# Reading a nanobody interface on perlecan

How does a binder grip a surface where exposed strands mix greasy leucines with acidic and basic side chains? It must cover hydrocarbon without stranding charges or backbone polar groups. That is the problem posed by this laminin G-like domain of mouse perlecan, the basement membrane-specific heparan sulfate proteoglycan core protein.

Target: TTPSMSGAGSYLALPALTNTHHELRLDVEFKPLEPNGILLFSGGKSGPVEDFVSLAMVGGHLEFRYELGSGLAVLRSHEPLALGRWHRVSAERLNKDGSLRVDGGRPVLRSSPGKSQGLNLHTLLYLGGVEPSVQLSPATNMSAHFHGCVGEVSVNGKRLDLTYSFLGSQGVGQCYDSSPC

Starting nanobody: QVQLQESGGGLVQAGGSLRLSCAASGGTFDVKLMGWFRQAPGKEREFVAASSKVFGETYYADSVRGRFTISRDNAKNTVYLEMNSLKPEDTAVYYCAAVGEGGVGTFEESDFDFWGQGTQVTVSS

Folding the sequences together gives this model.
Amino acid sequence: TTPSMSGAGSYLALPALTNTHHELRLDVEFKPLEPNGILLFSGGKSGPVEDFVSLAMVGGHLEFRYELGSGLAVLRSHEPLALGRWHRVSAERLNKDGSLRVDGGRPVLRSSPGKSQGLNLHTLLYLGGVEPSVQLSPATNMSAHFHGCVGEVSVNGKRLDLTYSFLGSQGVGQCYDSSPC
Amino acid sequence: QVQLQESGGGLVQAGGSLRLSCAASGGTFDVKLMGWFRQAPGKEREFVAASSKVFGETYYADSVRGRFTISRDNAKNTVYLEMNSLKPEDTAVYYCAAVGEGGVGTFEESDFDFWGQGTQVTVSS
Repeated sequence: TTPSMSGAGSYLALPALTNTHHELRLDVEFKPLEPNGILLFSGGKSGPVEDFVSLAMVGGHLEFRYELGSGLAVLRSHEPLALGRWHRVSAERLNKDGSLRVDGGRPVLRSSPGKSQGLNLHTLLYLGGVEPSVQLSPATNMSAHFHGCVGEVSVNGKRLDLTYSFLGSQGVGQCYDSSPC
Repeated sequence: QVQLQESGGGLVQAGGSLRLSCAASGGTFDVKLMGWFRQAPGKEREFVAASSKVFGETYYADSVRGRFTISRDNAKNTVYLEMNSLKPEDTAVYYCAAVGEGGVGTFEESDFDFWGQGTQVTVSS
């Protein structure tokens, strides 16, 4: 199934990510209908510097961001993504080092600053937005909820069950034009 | 200071193969992105291929995709370019290039801080 996110306070909550301290790979298929929207988020516990990971459409570009405790990493797609079209993003972090690739294109490689190398996440995994009790980190640079379709989502090579394993949802329907052929 | 040393260039007939090597030496930092550019006579230098150390990411120019293969020996800080099915259009000086410590790897020429002196590849028809 392919969730459809309304963009009006919508979200899909999934079980918290585990084993992300040293590495994280996100593979997401999605069809954006608007140029702005948080696609994926998970955050840490409260504190002066809060760890998080995010994927978001920002001004039509896809951005992969993470905070490990010593400064923000921002990886931004080379080109804006066409709206109304299916895309596949691969975002990967190994310690401080990050990689972002959209549609099998030219990757973007960056490292977060400072000495921190571990990602400590404690919230649920959110797609398309967060529930009202969860504060999106301002460092995500995106507060709008995603409007569009979410296809296959994999974390560290394991496909997530978006139909039967979610723990909460709002504004979620079905997309009938599945992933690109 | 990081130094890049190319080897393996030469003259080859069309349809033939060559293997270029580039070893990085000097300096104390970890070379995370290395690649190859080429410049034919009278033309701008163009990207050929690059490989990242950490993720094993590779990227190829469209003109060489399927014919050239980049590989990397991380223990030796060496990158290789296997060039197969060579065409006269591949004739150029091939330059090894590397991104410095803390640099950003978007595979644009301006990302690369260190350059070899180049090795000539000539493909005869």

Numbering runs sequentially along each chain, without an antibody scheme. All structures and binding changes here come from computation, and none is confirmed by measurement.

Initially, binder CDR2 covers target L94 and D97–S99, CDR1 reaches D97, and CDR3 follows R106–R110. Mutations always refer to the binder, and each trial is compared with the parent sequence, the best design so far.

## CDR3 and the CDR1 edge

Trial 1. What do E101->V, G102->F and G105->T do together in CDR3?

Prediction: Affinity rises in the model, and all three are kept. Unlike the glycine, F102 lies against target D97, L109 and R110 and forms a backbone hydrogen bond with S111. T105 retains its backbone bond to target L109 and adds packing, while position 101 still lacks a steady contact. The added coverage plausibly outweighs two lost CDR2 contacts, though no mutation is isolated.

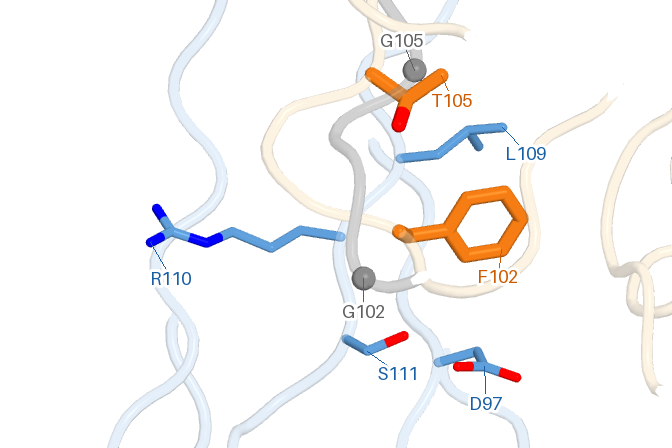
G105->T and G102->F near target D97 and L109–S111, with old side chains gray, new ones orange and target residues blue. Here and below, any dashes link polar atoms that lie close in one sampled model; the text counts only contacts that most of the models share.

Trial 2. How does L33->R in CDR1 fare?

Prediction: It scores far below the parent sequence. The leucine only grazes target L109, yet the arginine variant has no reliable placement. A long, charged side chain may fit poorly beside that hydrocarbon.

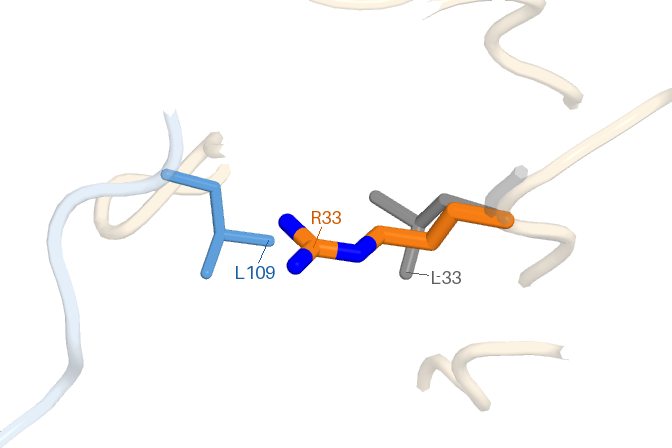
L33->R near target L109, overlaid on the parent pose.

Trial 3. What follows from K32->L in CDR1?

Prediction: Computed affinity falls sharply. K32 forms a salt bridge with target D97, which leucine cannot replace. The binding mode becomes uncertain, suggesting that this charge pair anchors it.

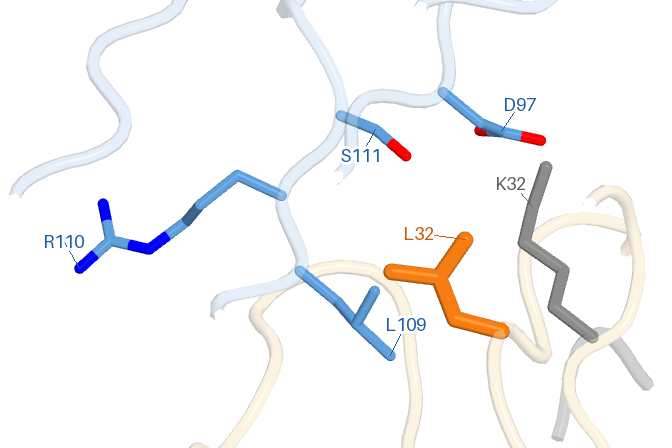
K32->L with target D97 and L109–S111.

Trial 4. What if K32->L comes with F102->M and G103->A in CDR3?

Prediction: This is expected to hurt badly, and no dependable complex emerges. The bridge to target D97 goes, as does the ring over L109 and R110. Since K32->L alone is so costly, the CDR3 mutations cannot be judged.

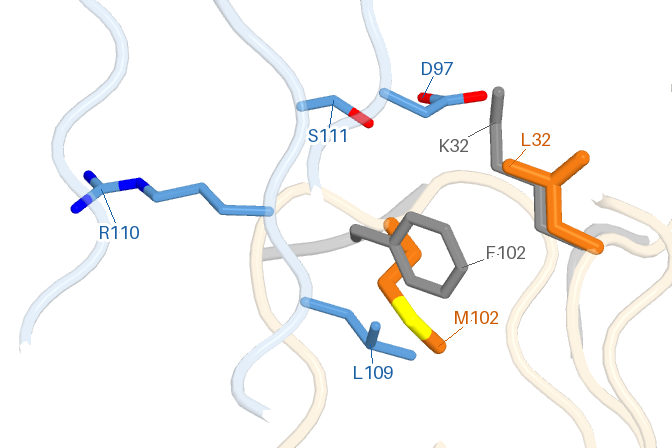
F102->M and K32->L near target D97 and L109–S111, overlaid on the parent pose.

## Aromatic contacts and neighboring positions

Trial 5. How do F55->L in CDR2 and F102->W in CDR3 compare with the parent sequence?

Prediction: The variant is far less likely to bind, by the model, and its position is unresolved. F55 spans target E92, L94, D97–S99 and L109, with F102 sharing D97 and L109. Leucine may underfill this patch, or tryptophan may crowd it.

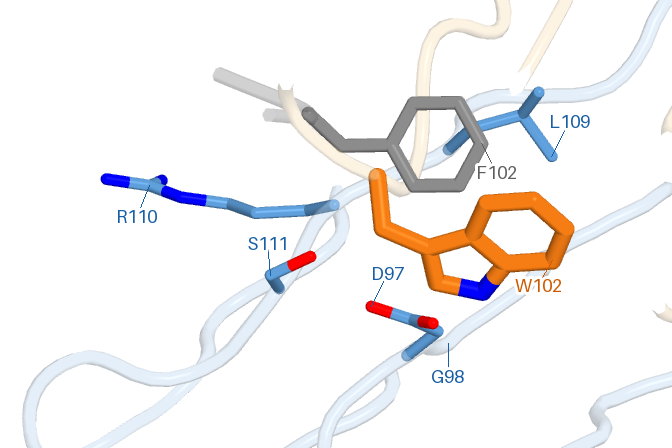
F102->W near target D97, G98 and L109–S111, overlaid on the parent pose.

Trial 6. What about Y59->F in CDR2, with T105->S and T106->P in CDR3?

Prediction: The set scores far lower, without a trustworthy pose. In the parent, these three residues meet target P107, L109 and H78/V108, respectively. Serine removes a methyl group, and proline restricts the backbone and removes its NH. Either could unsettle CDR3.

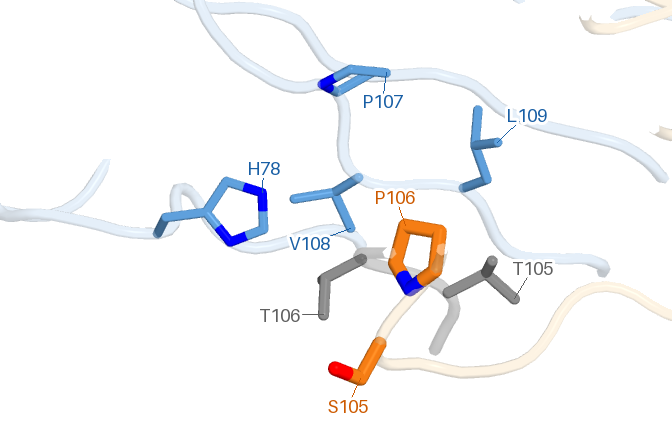
T106->P and T105->S near target H78 and P107–L109.

Trial 7. What does F107->Y do in CDR3?

Prediction: It is expected to help, and is carried forward. The ring still rests on target R106 and P107, while the new hydroxyl allows a hydrogen bond to the P107 backbone, the likely source of the gain. Elsewhere, binder Y59 regains target R106 and binder F102 loses its bond to S111.

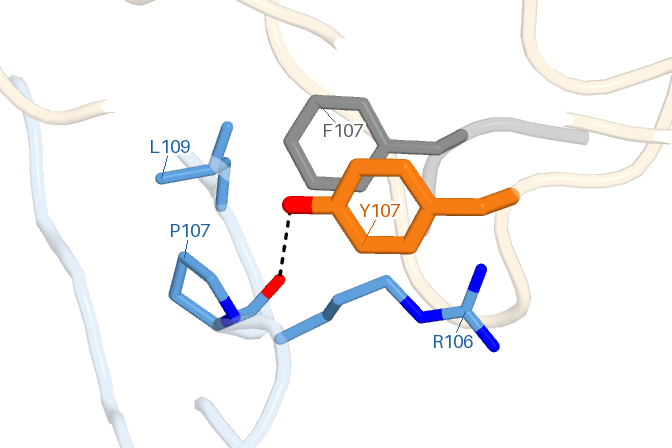
F107->Y with target R106, P107 and L109.

Trial 8. What is the effect of F55->H in CDR2?

Prediction: Modelled affinity drops steeply, and the model cannot place the binder with confidence. Histidine is smaller and more polar, so it probably substitutes poorly for a phenyl ring between target L94 and L109.

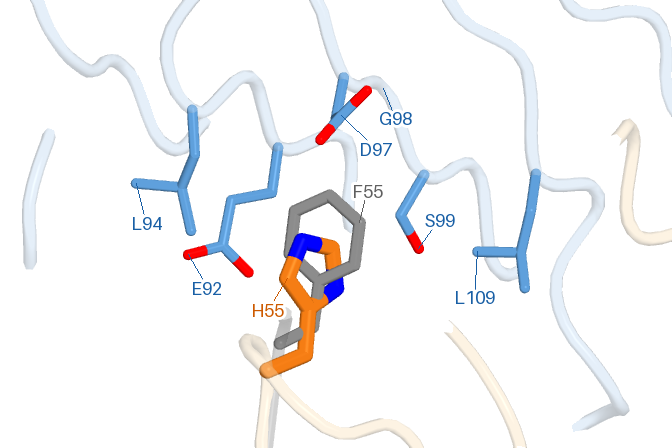
F55->H near target E92, L94, D97–S99 and L109, overlaid on the parent pose.

Trial 9. How does M34->Q in CDR1 turn out?

Prediction: It scores above the parent sequence and is kept. Neither residue contacts the target steadily, so the interface does not explain the gain.

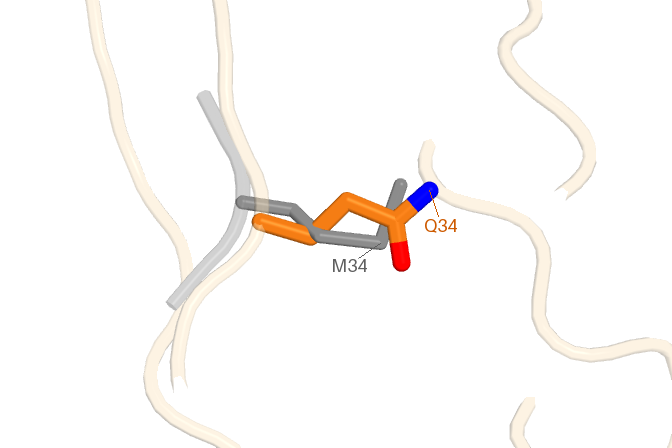
M34->Q, with no target residue close enough to draw.

## The target loop at R106 and P107

Trial 10. What happens with Y59->I in CDR2?

Prediction: Computed affinity holds about level, and Y59 stays. Isoleucine covers target R106 and P107 as tyrosine does, suggesting that a nonpolar surface suffices without a ring.

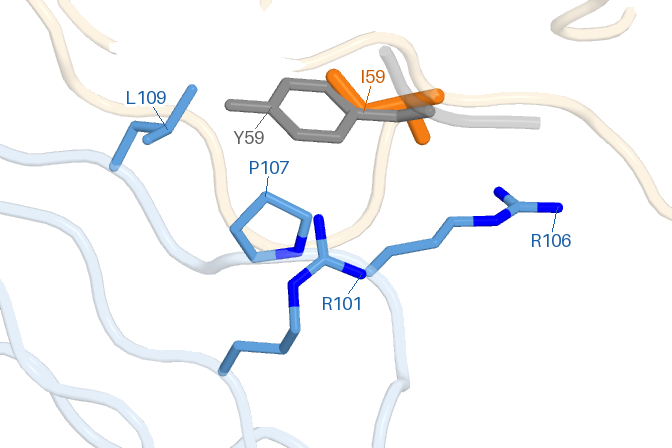
Y59->I with target R101, R106, P107 and L109.

Trial 11. What if Y59->F accompanies T105->I and Y107->I in CDR3?

Prediction: Binding becomes much less likely in the model, with no settled pose. Isoleucine cannot reproduce the ring of Y107 or its hydrogen bond to target P107. T105 now only brushes target V108 and R110, but extra bulk there could also contribute.

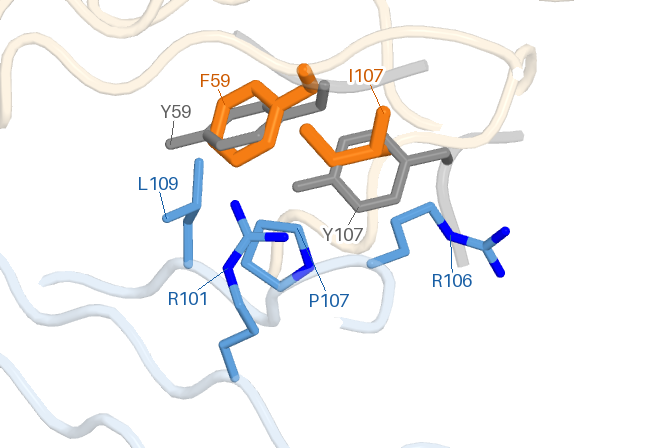
Y59->F and Y107->I near target R101, R106, P107 and L109.

Trial 12. And Y59->F alone?

Prediction: It scores about the same and is not adopted. Packing on target R106 and P107 persists, and binder F55 also reaches R93. The hydroxyl seems dispensable, which points to the CDR3 mutations in trials 6 and 11.

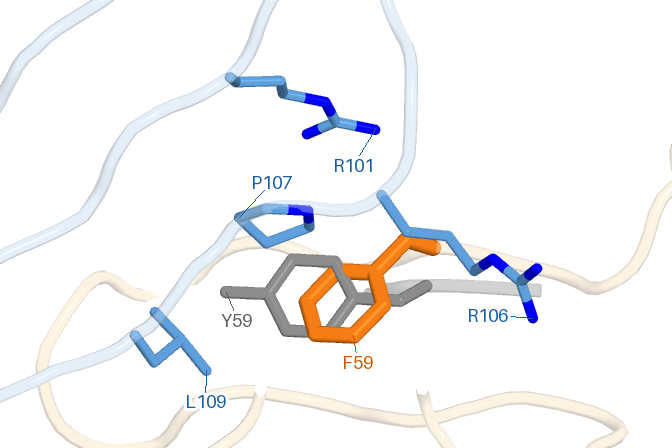
Y59->F with target R101, R106, P107 and L109.

## Along the target strand from L109 to S111

Trial 13. What do T58->E in CDR2 and G103->E in CDR3 bring?

Prediction: Modelled affinity rises, and both enter the parent sequence. Position 103 trades a backbone bond with target L109 for packing and a salt bridge with R110, and binder F102 recovers its bond to S111. Position 58 has no steady contact either way. The CDR3 contacts offer the likelier explanation, but the mutations are not tested separately.

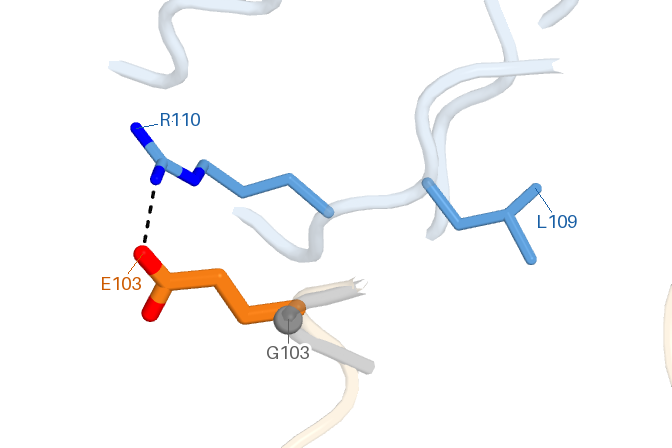
G103->E with target L109 and R110.

Trial 14. How does K32->N in CDR1 fare with F102->E and Y107->V in CDR3?

Prediction: The trio is expected to hurt greatly, leaving the pose undetermined. It removes the charge partner of target D97, puts an acid where F102 touches that aspartate, and strips the ring from R106 and P107. Any of these could matter.

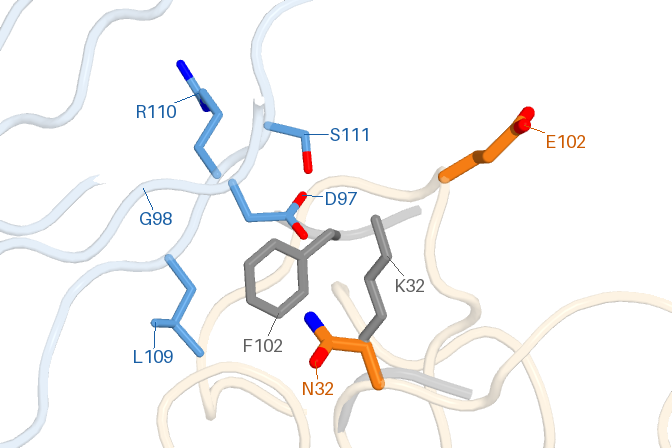
F102->E and K32->N near target D97, G98 and L109–S111, overlaid on the parent pose.

Trial 15. What comes of F102->H, E103->H and T106->S in CDR3?

Prediction: The variant scores far below its parent, although it still docks. H102 keeps most contacts and adds a hydrogen bond to the target G98 backbone. H103 replaces the R110 salt bridge with a hydrogen bond, and S106 scarcely reaches target H78. Weaker nonpolar coverage and the lost charge pair may outweigh the new bonds.

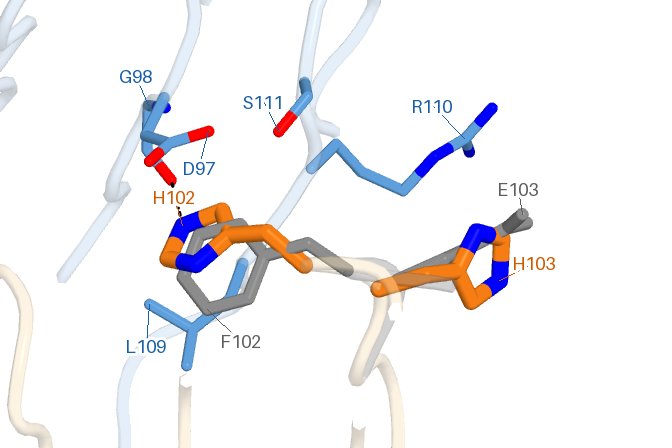
F102->H and E103->H with target D97, G98 and L109–S111.

Trial 16. What about F55->Y in CDR2, with V104->F and Y107->F in CDR3?

Prediction: Computed affinity falls a long way, and no convincing pose remains. Y107->F undoes an earlier gain by removing the hydroxyl directed at target P107. A hydroxyl on F55 may also crowd its patch, and a ring at 104 may disturb that residue's backbone pairing with target L109.

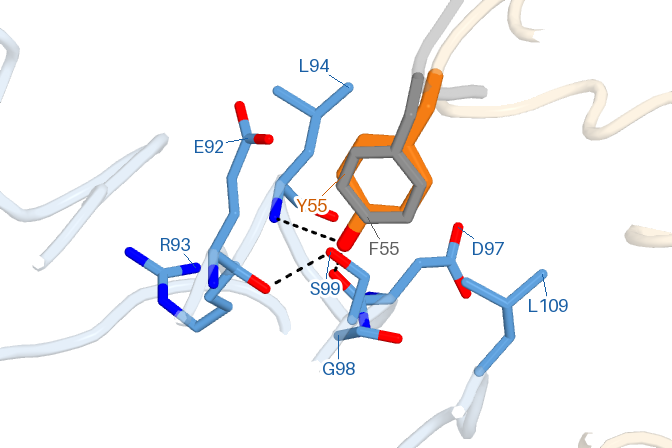
F55->Y with target E92–L94, D97–S99 and L109.

Trial 17. How do F102->L and Y107->W in CDR3 compare?

Prediction: Little change is expected, and the parent sequence stands. L102 preserves most packing and the backbone bond to target S111. W107 keeps a hydrogen bond to target P107 and reaches L109, while binder Y59, Y60 and V104 lose contacts. The pair seems tolerated, though opposing effects could cancel.

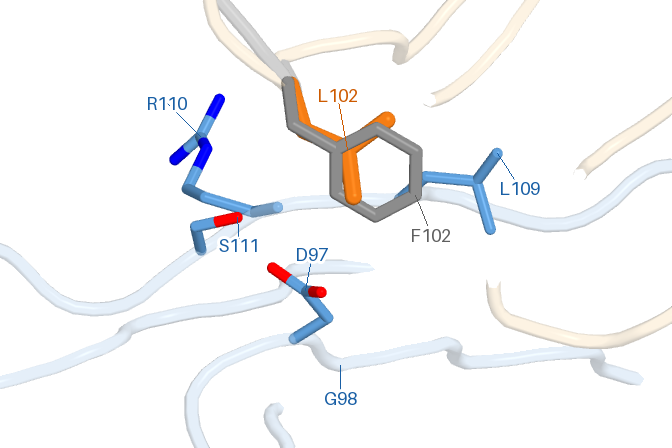
F102->L with target D97, G98 and L109–S111.

Trial 18. What results from G56->K in CDR2, with V104->I and T106->L in CDR3?

Prediction: The combination is expected to help and is retained. I104 keeps its hold on target L109 and adds a backbone hydrogen bond to R110. L106 meets target H78 as threonine does, and position 56 remains without steady contact. Binder F102 gains another bond to S111, while E103 loses its salt bridge and L33 leaves target L109. A better-seated CDR3 may be responsible, but no single mutation can take the credit.

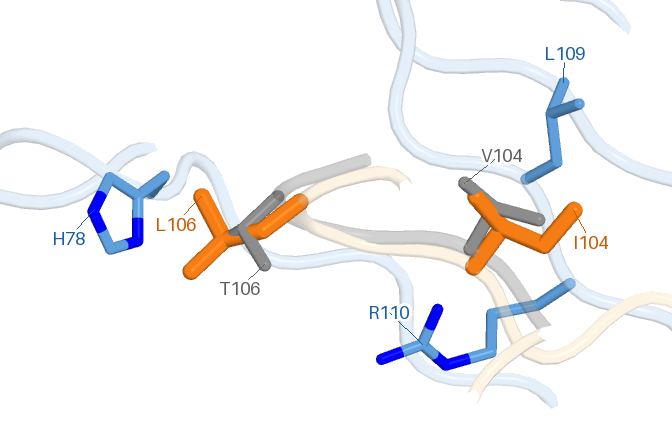
V104->I and T106->L with target H78, L109 and R110.

## The whole interface

Trial 18 gives the best design, which scores far above the start and has a confidently predicted interface. It carries M34->Q, G56->K, T58->E, E101->V, G102->F, G103->E, V104->I, G105->T, T106->L and F107->Y.

Final nanobody: QVQLQESGGGLVQAGGSLRLSCAASGGTFDVKLQGWFRQAPGKEREFVAASSKVFKEEYYADSVRGRFTISRDNAKNTVYLEMNSLKPEDTAVYYCAAVGVFEITLYEESDFDFWGQGTQVTVSS

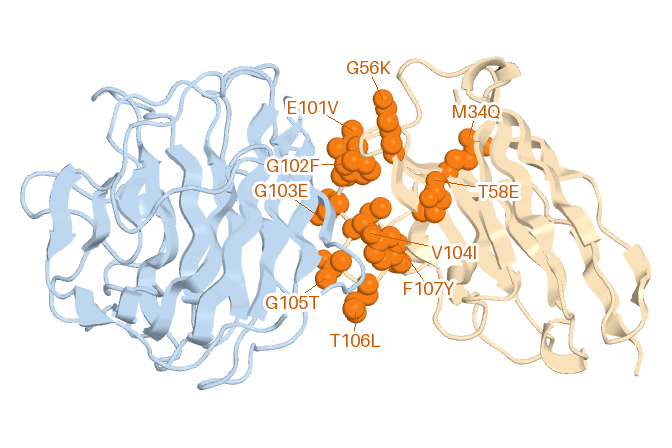
The final complex, with the target pale blue, the binder pale orange and side chains that differ from the start as orange spheres.

The predictions favor a positive charge at binder position 32 facing target D97, and phenylalanine at 55 between target L94 and L109. Binder E57 pairs with target R101 in both the starting and final models, but is untested.

In CDR3, they favor a hydrophobic side chain at 102 and an aliphatic one at 104, with backbone bonds to target L109–S111. Glutamate at 103 suits target R110, although its salt bridge appears optional, and leucine at 106 fits against H78. Position 107 prefers an aromatic hydrogen-bond donor for target P107, while 59 accepts tyrosine, phenylalanine or isoleucine.

The predictions argue against losing the charge at 32, arginine at 33 and histidine at 55. Less certainly, since they appear only in combinations, they also disfavor polar residues at 102, proline at 106 and nonaromatic residues at 107.